# Antibody recognition of a lysine-bearing loop in DamX

A lysine on a loop of DamX, a cell division protein from Pseudomonas fluorescens, met both chains of the starting antibody Fv. Hydrophobic side chains lay against it, and each chain supplied an acid to pair with its charge.

Target sequence: MTVAKAAGGSWYAGQPTGNYVVQILGTSSESAAQNFVKEQGGEYRYFKKVLNGKPLYVITYGNFANRDAAVSAIKALPAKVQAGKPWPRTVASVQQELATTR

Starting Fv: VH: QVQLQQSGPELEKPGASVKISCKASGYTFTDYFMNWVKQSHGKSLEWIGLIDPEDGYTSYNQKFRGKATLTVDKSSSTAYMDLLSLTSEDSAVYFCARESKRNNLDVYWGSGTPVTVSS VL: DIELTQSPAIMSASPGEKVTMTCSASSSDLLIHWYQQKSGTSPKRWIYDASVLESGVPGRFSGSGSGNSYSLTISSVEAEDDATYYCQQDMYAPFTFGSGTKVEIK

A model of the two together, with the target as the first chain:
């Protein structure tokens, strides 16, 4: 990888742990995650985690003060994204997964 | 120890409705999406939709909007699918399948519920 | 909807033969899984994310591909491999399945 930090890991580390993001999907293909984020734009980001010794790239949307705000935001997403597997999860849970990647 | 126990076979008349159940045990019900999948005899699989048991969020294949309704009862760890206004085209085996929210390694399918709509 | 075209629809093989089946997608860079279904049973996810074998899947199975084209290979078929194999995309709803490849072992 010619770029040391293609994934947005440091952004998640800097967010309040009690905040929520909406997990959209996971893929082993970094190019698929990058294309998704590029096509959707806006508040989409991804992070890398390691699952069974292999990289998994997890795409998230937004940064919400509580779960209800994250759930409401799902309903405003494009139908294609909303119809996926949206999961409101805490920033703390993302930070825990990032810590096991190293 | 994970089980998805689906309700038994259904034989219905055209125009009827049916409610299929999928009782989960051996895991934390609200940690997993519950998917529903249709398989008509000798045909491929069709994803119907999913429900998040934690908050009741649903996502449907547009083909099944108005045909299928997904619900859960958290107190009994049971997912339900209602099929409305049955026709012979609804004759199929219907599967529930749980899917981990956190990762994609943890997928488990129920045994299926046959539905036969006689004309 | 993303279309998944599987080829061939049906194939026969004798024990010990190598078989390869394909899954062509109408969109690129998808999350592709493979399922095995034996007659009268539930589908079982067999390979996830194109190439990762599920737990308990024999080493004679492999998956490969990227972009629009994916394949499942059995290096030396056995009688227990008699089943229908489906590819599925799991990236964009609706999460579509291919029409399947039925493998008949003589």
């Amino acid at each position: 990888m010619t770029v040391a930090k293609a994934a947005g890991g440091s952004w998640y580390a800097g967010q309040p742990t009690g905040n929520y993001v909406v997990q959209i999907l996971g893929t082993s293909s970094e190019s698929a995650a990058q294309n998704f984020v590029k096509e959707q734009g806006g508040e989409y980001r991804y992070f890398k985690k390691v699952l069974n010794g292999k990289p998994l790239y997890v795409i998230t949307y937004g940064n919400f003060a509580n779960r209800d705000a994250a759930v409401s935001a799902i309903k405003a997403l494009p139908a294609k994204v909303q119809a996926g597997k949206p999961w409101p999860r805490t920033v703390a849970s993302v930070q825990q997964e990032l810590a096991t990647t190293r | 120890q994970v089980q998805l126990q689906q309700s038994g076979p259904e034989l219905e008349k055209p125009g009827a409705s049916v409610k299929i159940s999928c009782k989960a045990s051996g895991y934390t019900f609200t940690d997993y999406f519950m998917n529903w999948v249709k398989q008509s005899h000798g045909k491929s699989l069709e994803w119907i939709g999913l429900i998040d048991p934690e908050d009741g969020y649903t996502s449907y294949n547009q083909k099944f909007r108005g045909k299928a309704t997904l619900t859960v009862d958290k107190s009994s760890s049971t997912a339900y699918m209602d099929l409305l206004s049955l026709t012979s085209e609804d004759s199929a085996v219907y599967f529930c399948a749980r899917e981990s929210k956190r990762n994609n390694l943890d997928v488990y399918w129920g045994s299926g519920t046959p539905v036969t709509v006689s004309s | 909807d993303i279309e998944l075209t599987q080829s061939p629809a049906i194939m026969s093989a004798s024990p010990g033969e190598k078989v390869t089946m394909t899954c062509s997608a109408s969109s690129s860079d998808l999350l592709i899984h493979w399922y095995q279904q034996k007659s009268g049973t539930s589908p079982k996810r067999w390979i996830y994310d194109a190439s990762v074998l599920e737990s308990g899947v024999p080493g004679r199975f492999s998956g490969s591909g990227s972009g629009n084209s994916y394949s499942l290979t059995i290096s030396s078929v056995e009688a227990e491999d008699d089943a229908t194999y489906y590819c599925q995309q799991d990236m964009y709803a609706p999460f579509t399945f291919g029409s399947g490849t039925k493998v008949e072992i003589k």

All structures here were modelled, and every effect on binding is a prediction drawn from them. HC and LC mark the antibody's heavy and light chains, each numbered sequentially; residues without a prefix, such as that lysine, K85, belong to DamX. Each trial was compared with the parent, the best design up to that point.

## The light chain and the edges of the site

Trial 1 made the replacement LC L31H in CDR-L1, where the leucine grazed G26 and T27. Predicted binding was greatly reduced. The model could not place the variant reliably, and such light contacts offered little explanation.

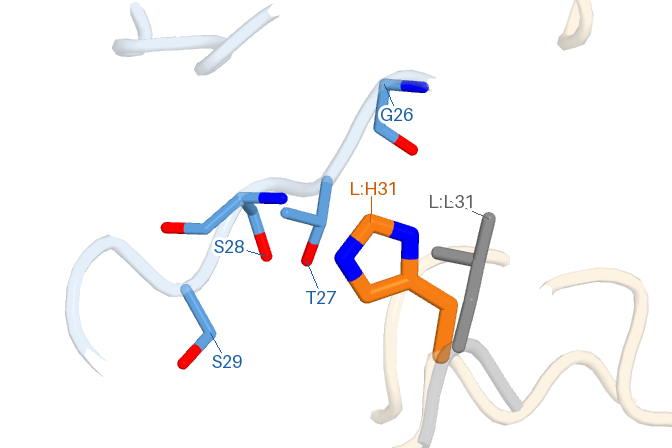
LC L31H near G26 and T27, with the old side chain gray, the new one orange and target residues blue. Throughout, dashed lines are the polar contacts of just the one model drawn; only those that persist from model to model count as bonds in the text.

Trial 2 combined HC E54S + LC A93L. The CDR-H2 glutamate had formed a salt bridge with R67, and the CDR-L3 alanine had rested on A83. A large predicted loss followed, with no dependable pose. Serine gave up a charge and leucine may have crowded the target loop, but their effects could not be separated.

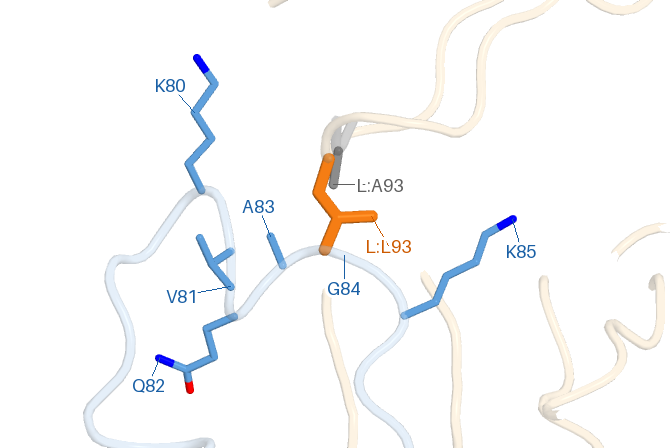
LC A93L beside the target stretch from K80 to K85.

LC Y48K, in trial 3, replaced a framework tyrosine that had no lasting target contact. The variant was far less likely to bind, by the model, and its placement was uncertain. The parent's contacts did not account for this.

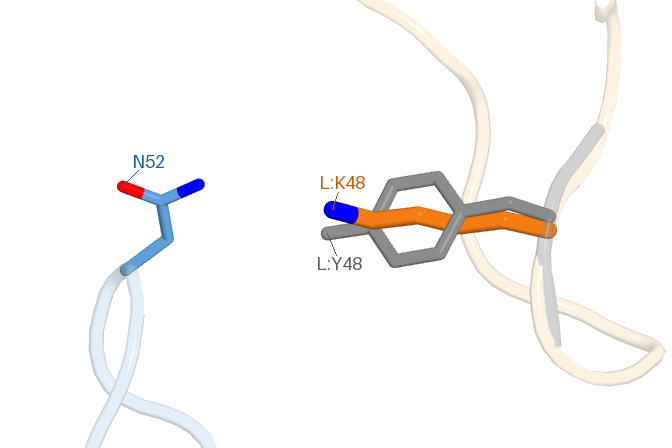
LC Y48K with target N52.

In trial 4, LC D29K replaced a CDR-L1 aspartate that lay against A32 and hydrogen-bonded to N35. The modelled interaction got stronger, and this variant became the parent. The lysine only brushed E39, while HC N104 gained a hydrogen bond to the G26 backbone. A positive charge probably suited the neighborhood of the acidic E39 better than a negative one.

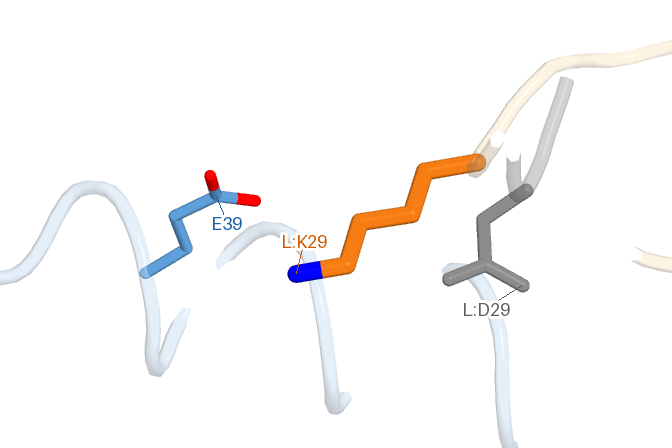
LC D29K with target E39.

## CDR-L3, CDR-H3 and the target strands

Trial 5 introduced LC M91K. This CDR-L3 methionine had packed against F36 and shared a main-chain hydrogen bond with G84. The replacement was computed to be highly unfavorable, and no convincing pose emerged. Lysine resembles methionine in length, but its charge was probably costly to bury against an aromatic ring.

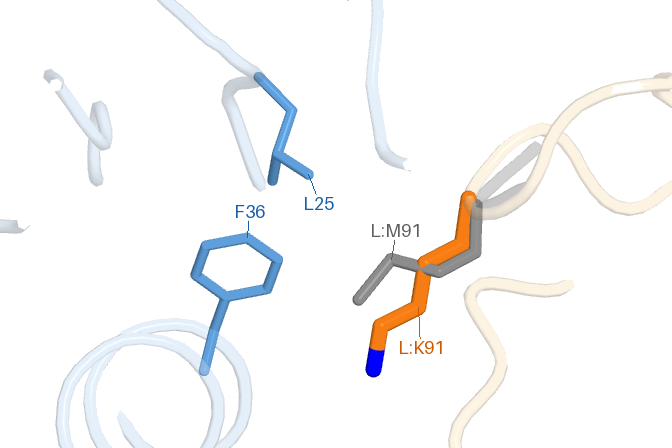
LC M91K near L25 and F36.

Trial 6 paired HC N104P + LC E54L. The CDR-H3 asparagine had hydrogen-bonded to the G26 backbone, whereas the CDR-L2 glutamate had no regular partner. The result was a predicted gain, and both replacements were carried forward. The proline packed against L56, LC Y48 gained contact with L56 and a hydrogen bond to the G26 backbone, and LC L54 stayed clear of the target. Nonpolar packing around L56, perhaps with a stiffer CDR-H3, could explain the gain, although neither replacement was tested alone.

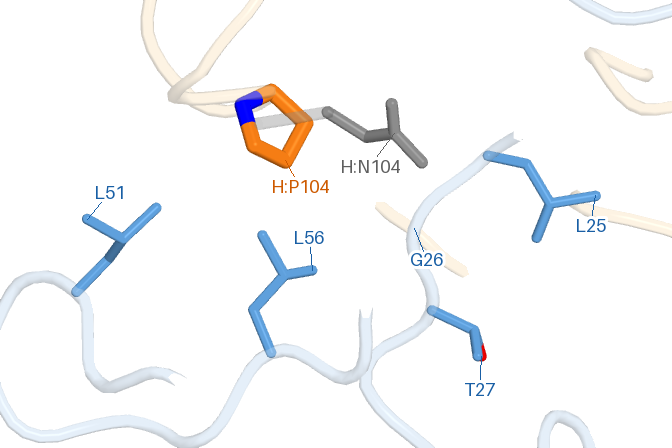
HC N104P among L25, G26, T27, L51 and L56.

Trial 7 applied LC M91K to the new parent, in which the methionine lay against L25. Predicted binding again fell sharply, and the pose was unresolved. The same result in two backgrounds suggested that the L25 and F36 surface called for a nonpolar partner.

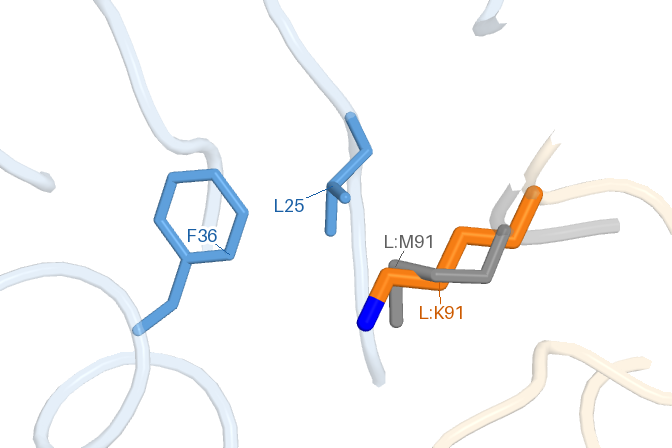
LC M91K in the trial 7 background, with L25 and F36.

## Around R67 and L56

Trial 8 joined HC D55E + HC K101E. The CDR-H2 aspartate had packed against R67 and formed a salt bridge with it; the CDR-H3 lysine had lain on W87, its backbone hydrogen-bonded to Q23. The pair was much less likely to bind, by the model, which found no trustworthy pose. A longer acid may have misaligned the salt bridge, or a negative charge may have suited the tryptophan face poorly.

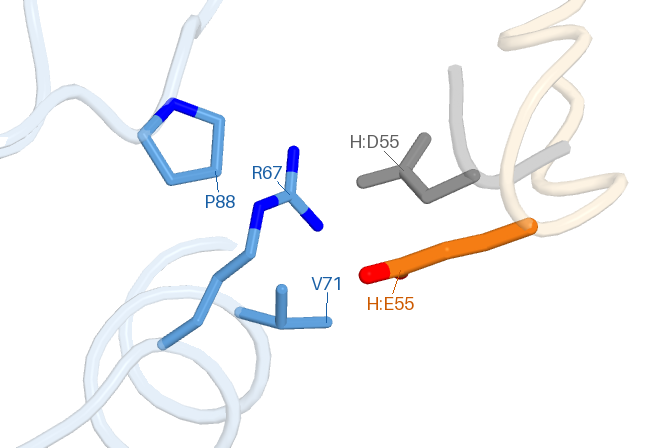
HC D55E near R67, V71 and P88.

In trial 9, HC E54F + LC Y48F replaced two hydrogen-bonding side chains. The glutamate had paired with R67 and bonded to W87, while the tyrosine had bonded to the G26 backbone and packed on L56. Predicted binding was improved, making this the parent. HC F54 rested against R67, and LC F48 kept the L56 contact without the hydrogen bond. HC E99 no longer packed against K85 but retained its salt bridge. The lost polar contacts may not have repaid the cost of shedding water, though neither replacement could be credited individually.

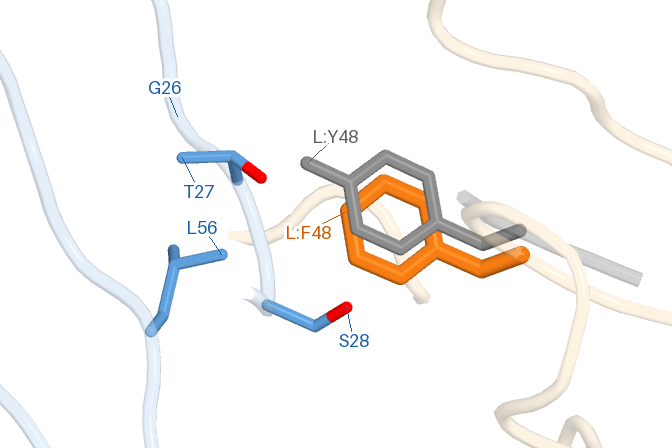
LC Y48F beside G26, T27, S28 and L56.

Trial 10 tested LC F48L, where the phenyl ring had touched L56. The modelled interaction got weaker. Leucine made no consistent target contact, and LC R45 came near the like-charged K85. The smaller side chain apparently could not reach L56 as the ring had.

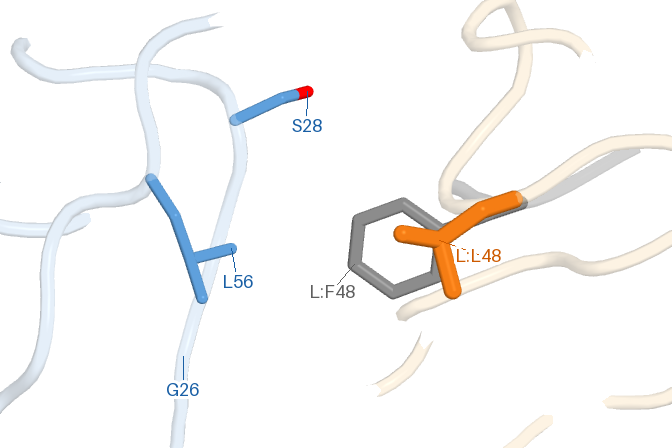
LC F48L with G26, S28 and L56.

Trial 11 restored two starting residues through LC K29D + LC F48Y. In the parent, the lysine formed a salt bridge with E39 and the phenylalanine lay against L56. The combination was computed to be unfavorable. The aspartate found no stable partner, while the tyrosine kept L56 and regained its G26 hydrogen bond. HC Y57 picked up contacts with Q82 and P86, but LC Y92 and LC A93 let go of A83. Losing the E39 pairing was a plausible cause, consistent with trial 4, although the tyrosine may have contributed.

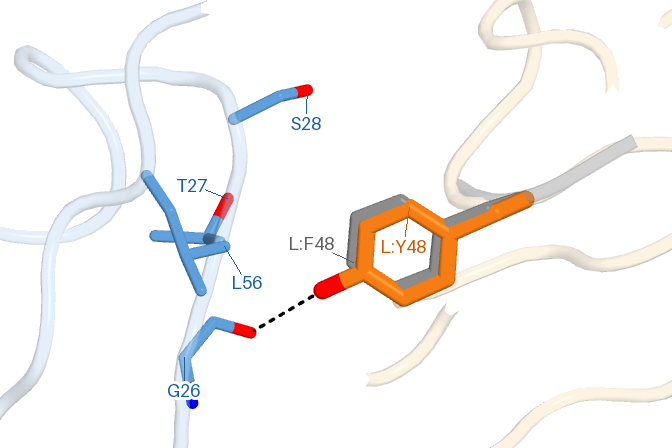
LC F48Y alongside G26, T27, S28 and L56.

## The K85 loop and its surroundings

Trial 12 made HC F33E + LC D49L. The CDR-H1 phenylalanine had packed on K85, and the CDR-L2 aspartate had hydrogen-bonded to T27 and S28. The predicted loss was large. The pose shifted, leaving HC E33 against A83 and LC L49 against A32, N35 and F36, while CDR-L3 lost its hold on A83. Removing both the cover over K85 and a polar anchor probably let the antibody slide.

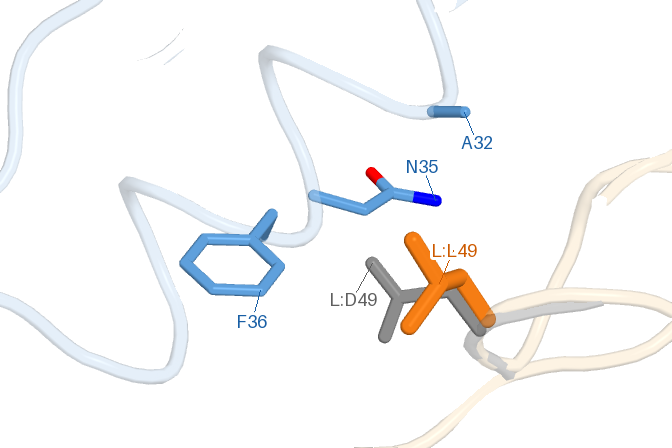
LC D49L with A32, N35 and F36.

HC K101P + LC F95I followed in trial 13. The lysine had contacted W87 and, through its backbone, Q23; the CDR-L3 phenylalanine had covered G84 and K85. The modelled interaction became much weaker. Proline kept both of the lysine's contacts, but isoleucine touched only K85. Despite gains elsewhere, including a salt bridge from HC D52 to R67, the CDR-L3 contacts with A83 disappeared. A looser fit on the loop or a strained CDR-H3 could have been responsible.

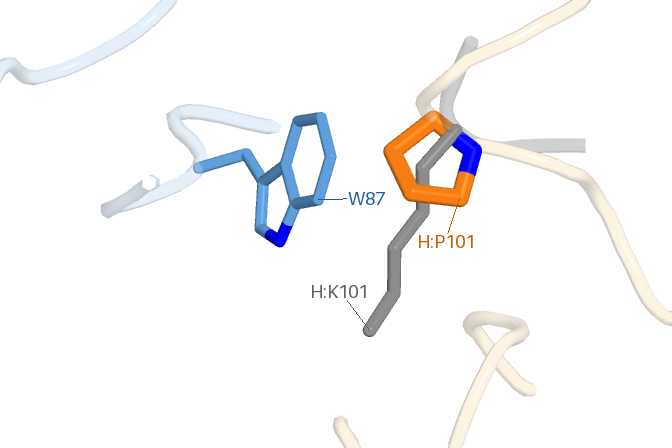
HC K101P with target W87.

Trial 14 enlarged two side chains with HC F54Y + LC L31F, at positions that had touched R67 and T27, respectively. The variant was less likely to bind, by the model. Tyrosine stayed on R67, and phenylalanine reached L25 as well as T27. LC R45 again approached K85, so repulsion may have offset the added packing, but the contacts gave no clear answer.

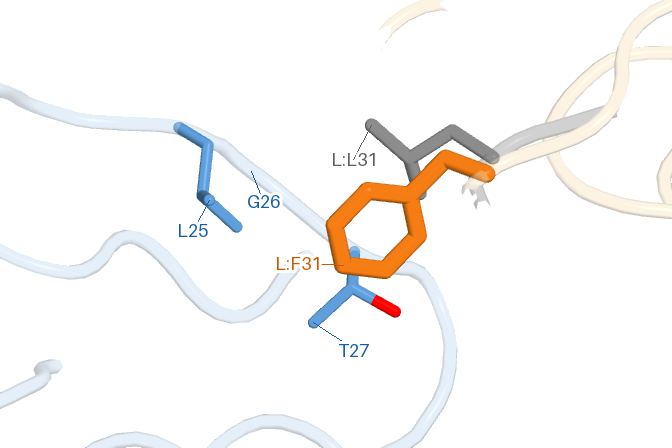
LC L31F near L25, G26 and T27.

Trial 15 altered CDR-H3 with HC E99D + HC N103I. The glutamate had paired with K85, and the asparagine had lain against L51. Predicted binding was greatly reduced. Both contacts persisted, and HC L105 also reached L51, so the loss had no obvious source. A shorter acid or a β-branched residue may have strained the CDR.

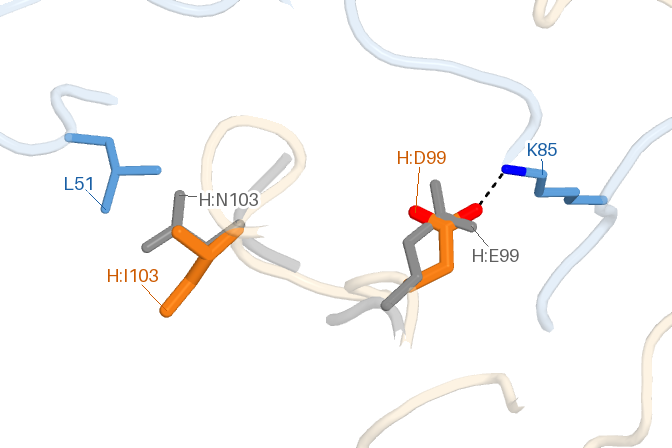
HC E99D + HC N103I with K85 and L51.

In trial 16, HC F54L replaced the ring that rested on R67. Predicted binding was essentially unchanged, and the parent was kept. Leucine only skimmed the arginine, suggesting that close aromatic packing there was dispensable.

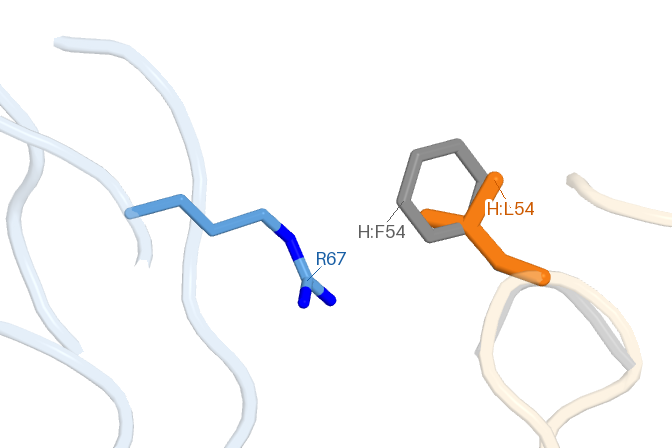
HC F54L with target R67.

## The interface as a whole

The best design came from trial 9 and carried HC E54F + HC N104P + LC D29K + LC Y48F + LC E54L. It had a confidently modelled interface and was far more likely to bind than the starting Fv, by the model.

Final Fv: VH: QVQLQQSGPELEKPGASVKISCKASGYTFTDYFMNWVKQSHGKSLEWIGLIDPFDGYTSYNQKFRGKATLTVDKSSSTAYMDLLSLTSEDSAVYFCARESKRNPLDVYWGSGTPVTVSS VL: DIELTQSPAIMSASPGEKVTMTCSASSSKLLIHWYQQKSGTSPKRWIFDASVLLSGVPGRFSGSGSGNSYSLTISSVEAEDDATYYCQQDMYAPFTFGSGTKVEIK

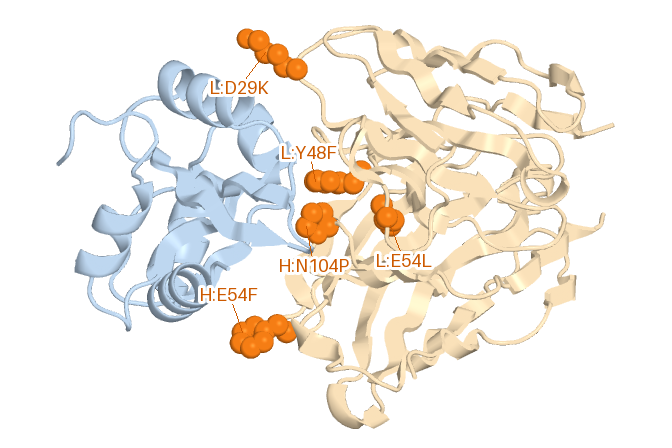
The final complex, with DamX pale blue, the antibody pale orange and side chains that differ from the start as orange spheres.

The predictions favored surrounding K85 with the acids HC E99 and LC D90 and the nonpolar HC F33, HC L50 and LC F95, with a small LC A93 against A83. Polar anchors came from HC D55 at R67 and LC D49 at T27 and S28, while HC K101 and HC R102 lay on W87. These preferences rested on modelled contacts and, where tested, on paired replacements.

Single replacements gave firmer support to a positive charge at LC 29 near E39, methionine at LC 91 against L25 and F36, and an aromatic ring at LC 48, which met L56 alongside HC P104. HC 54 accepted phenylalanine or leucine about equally. The predictions disfavored lysine at LC 91 or LC 48, leucine at LC 48 and histidine at LC 31, and they did not reliably reward added bulk or extra contacts.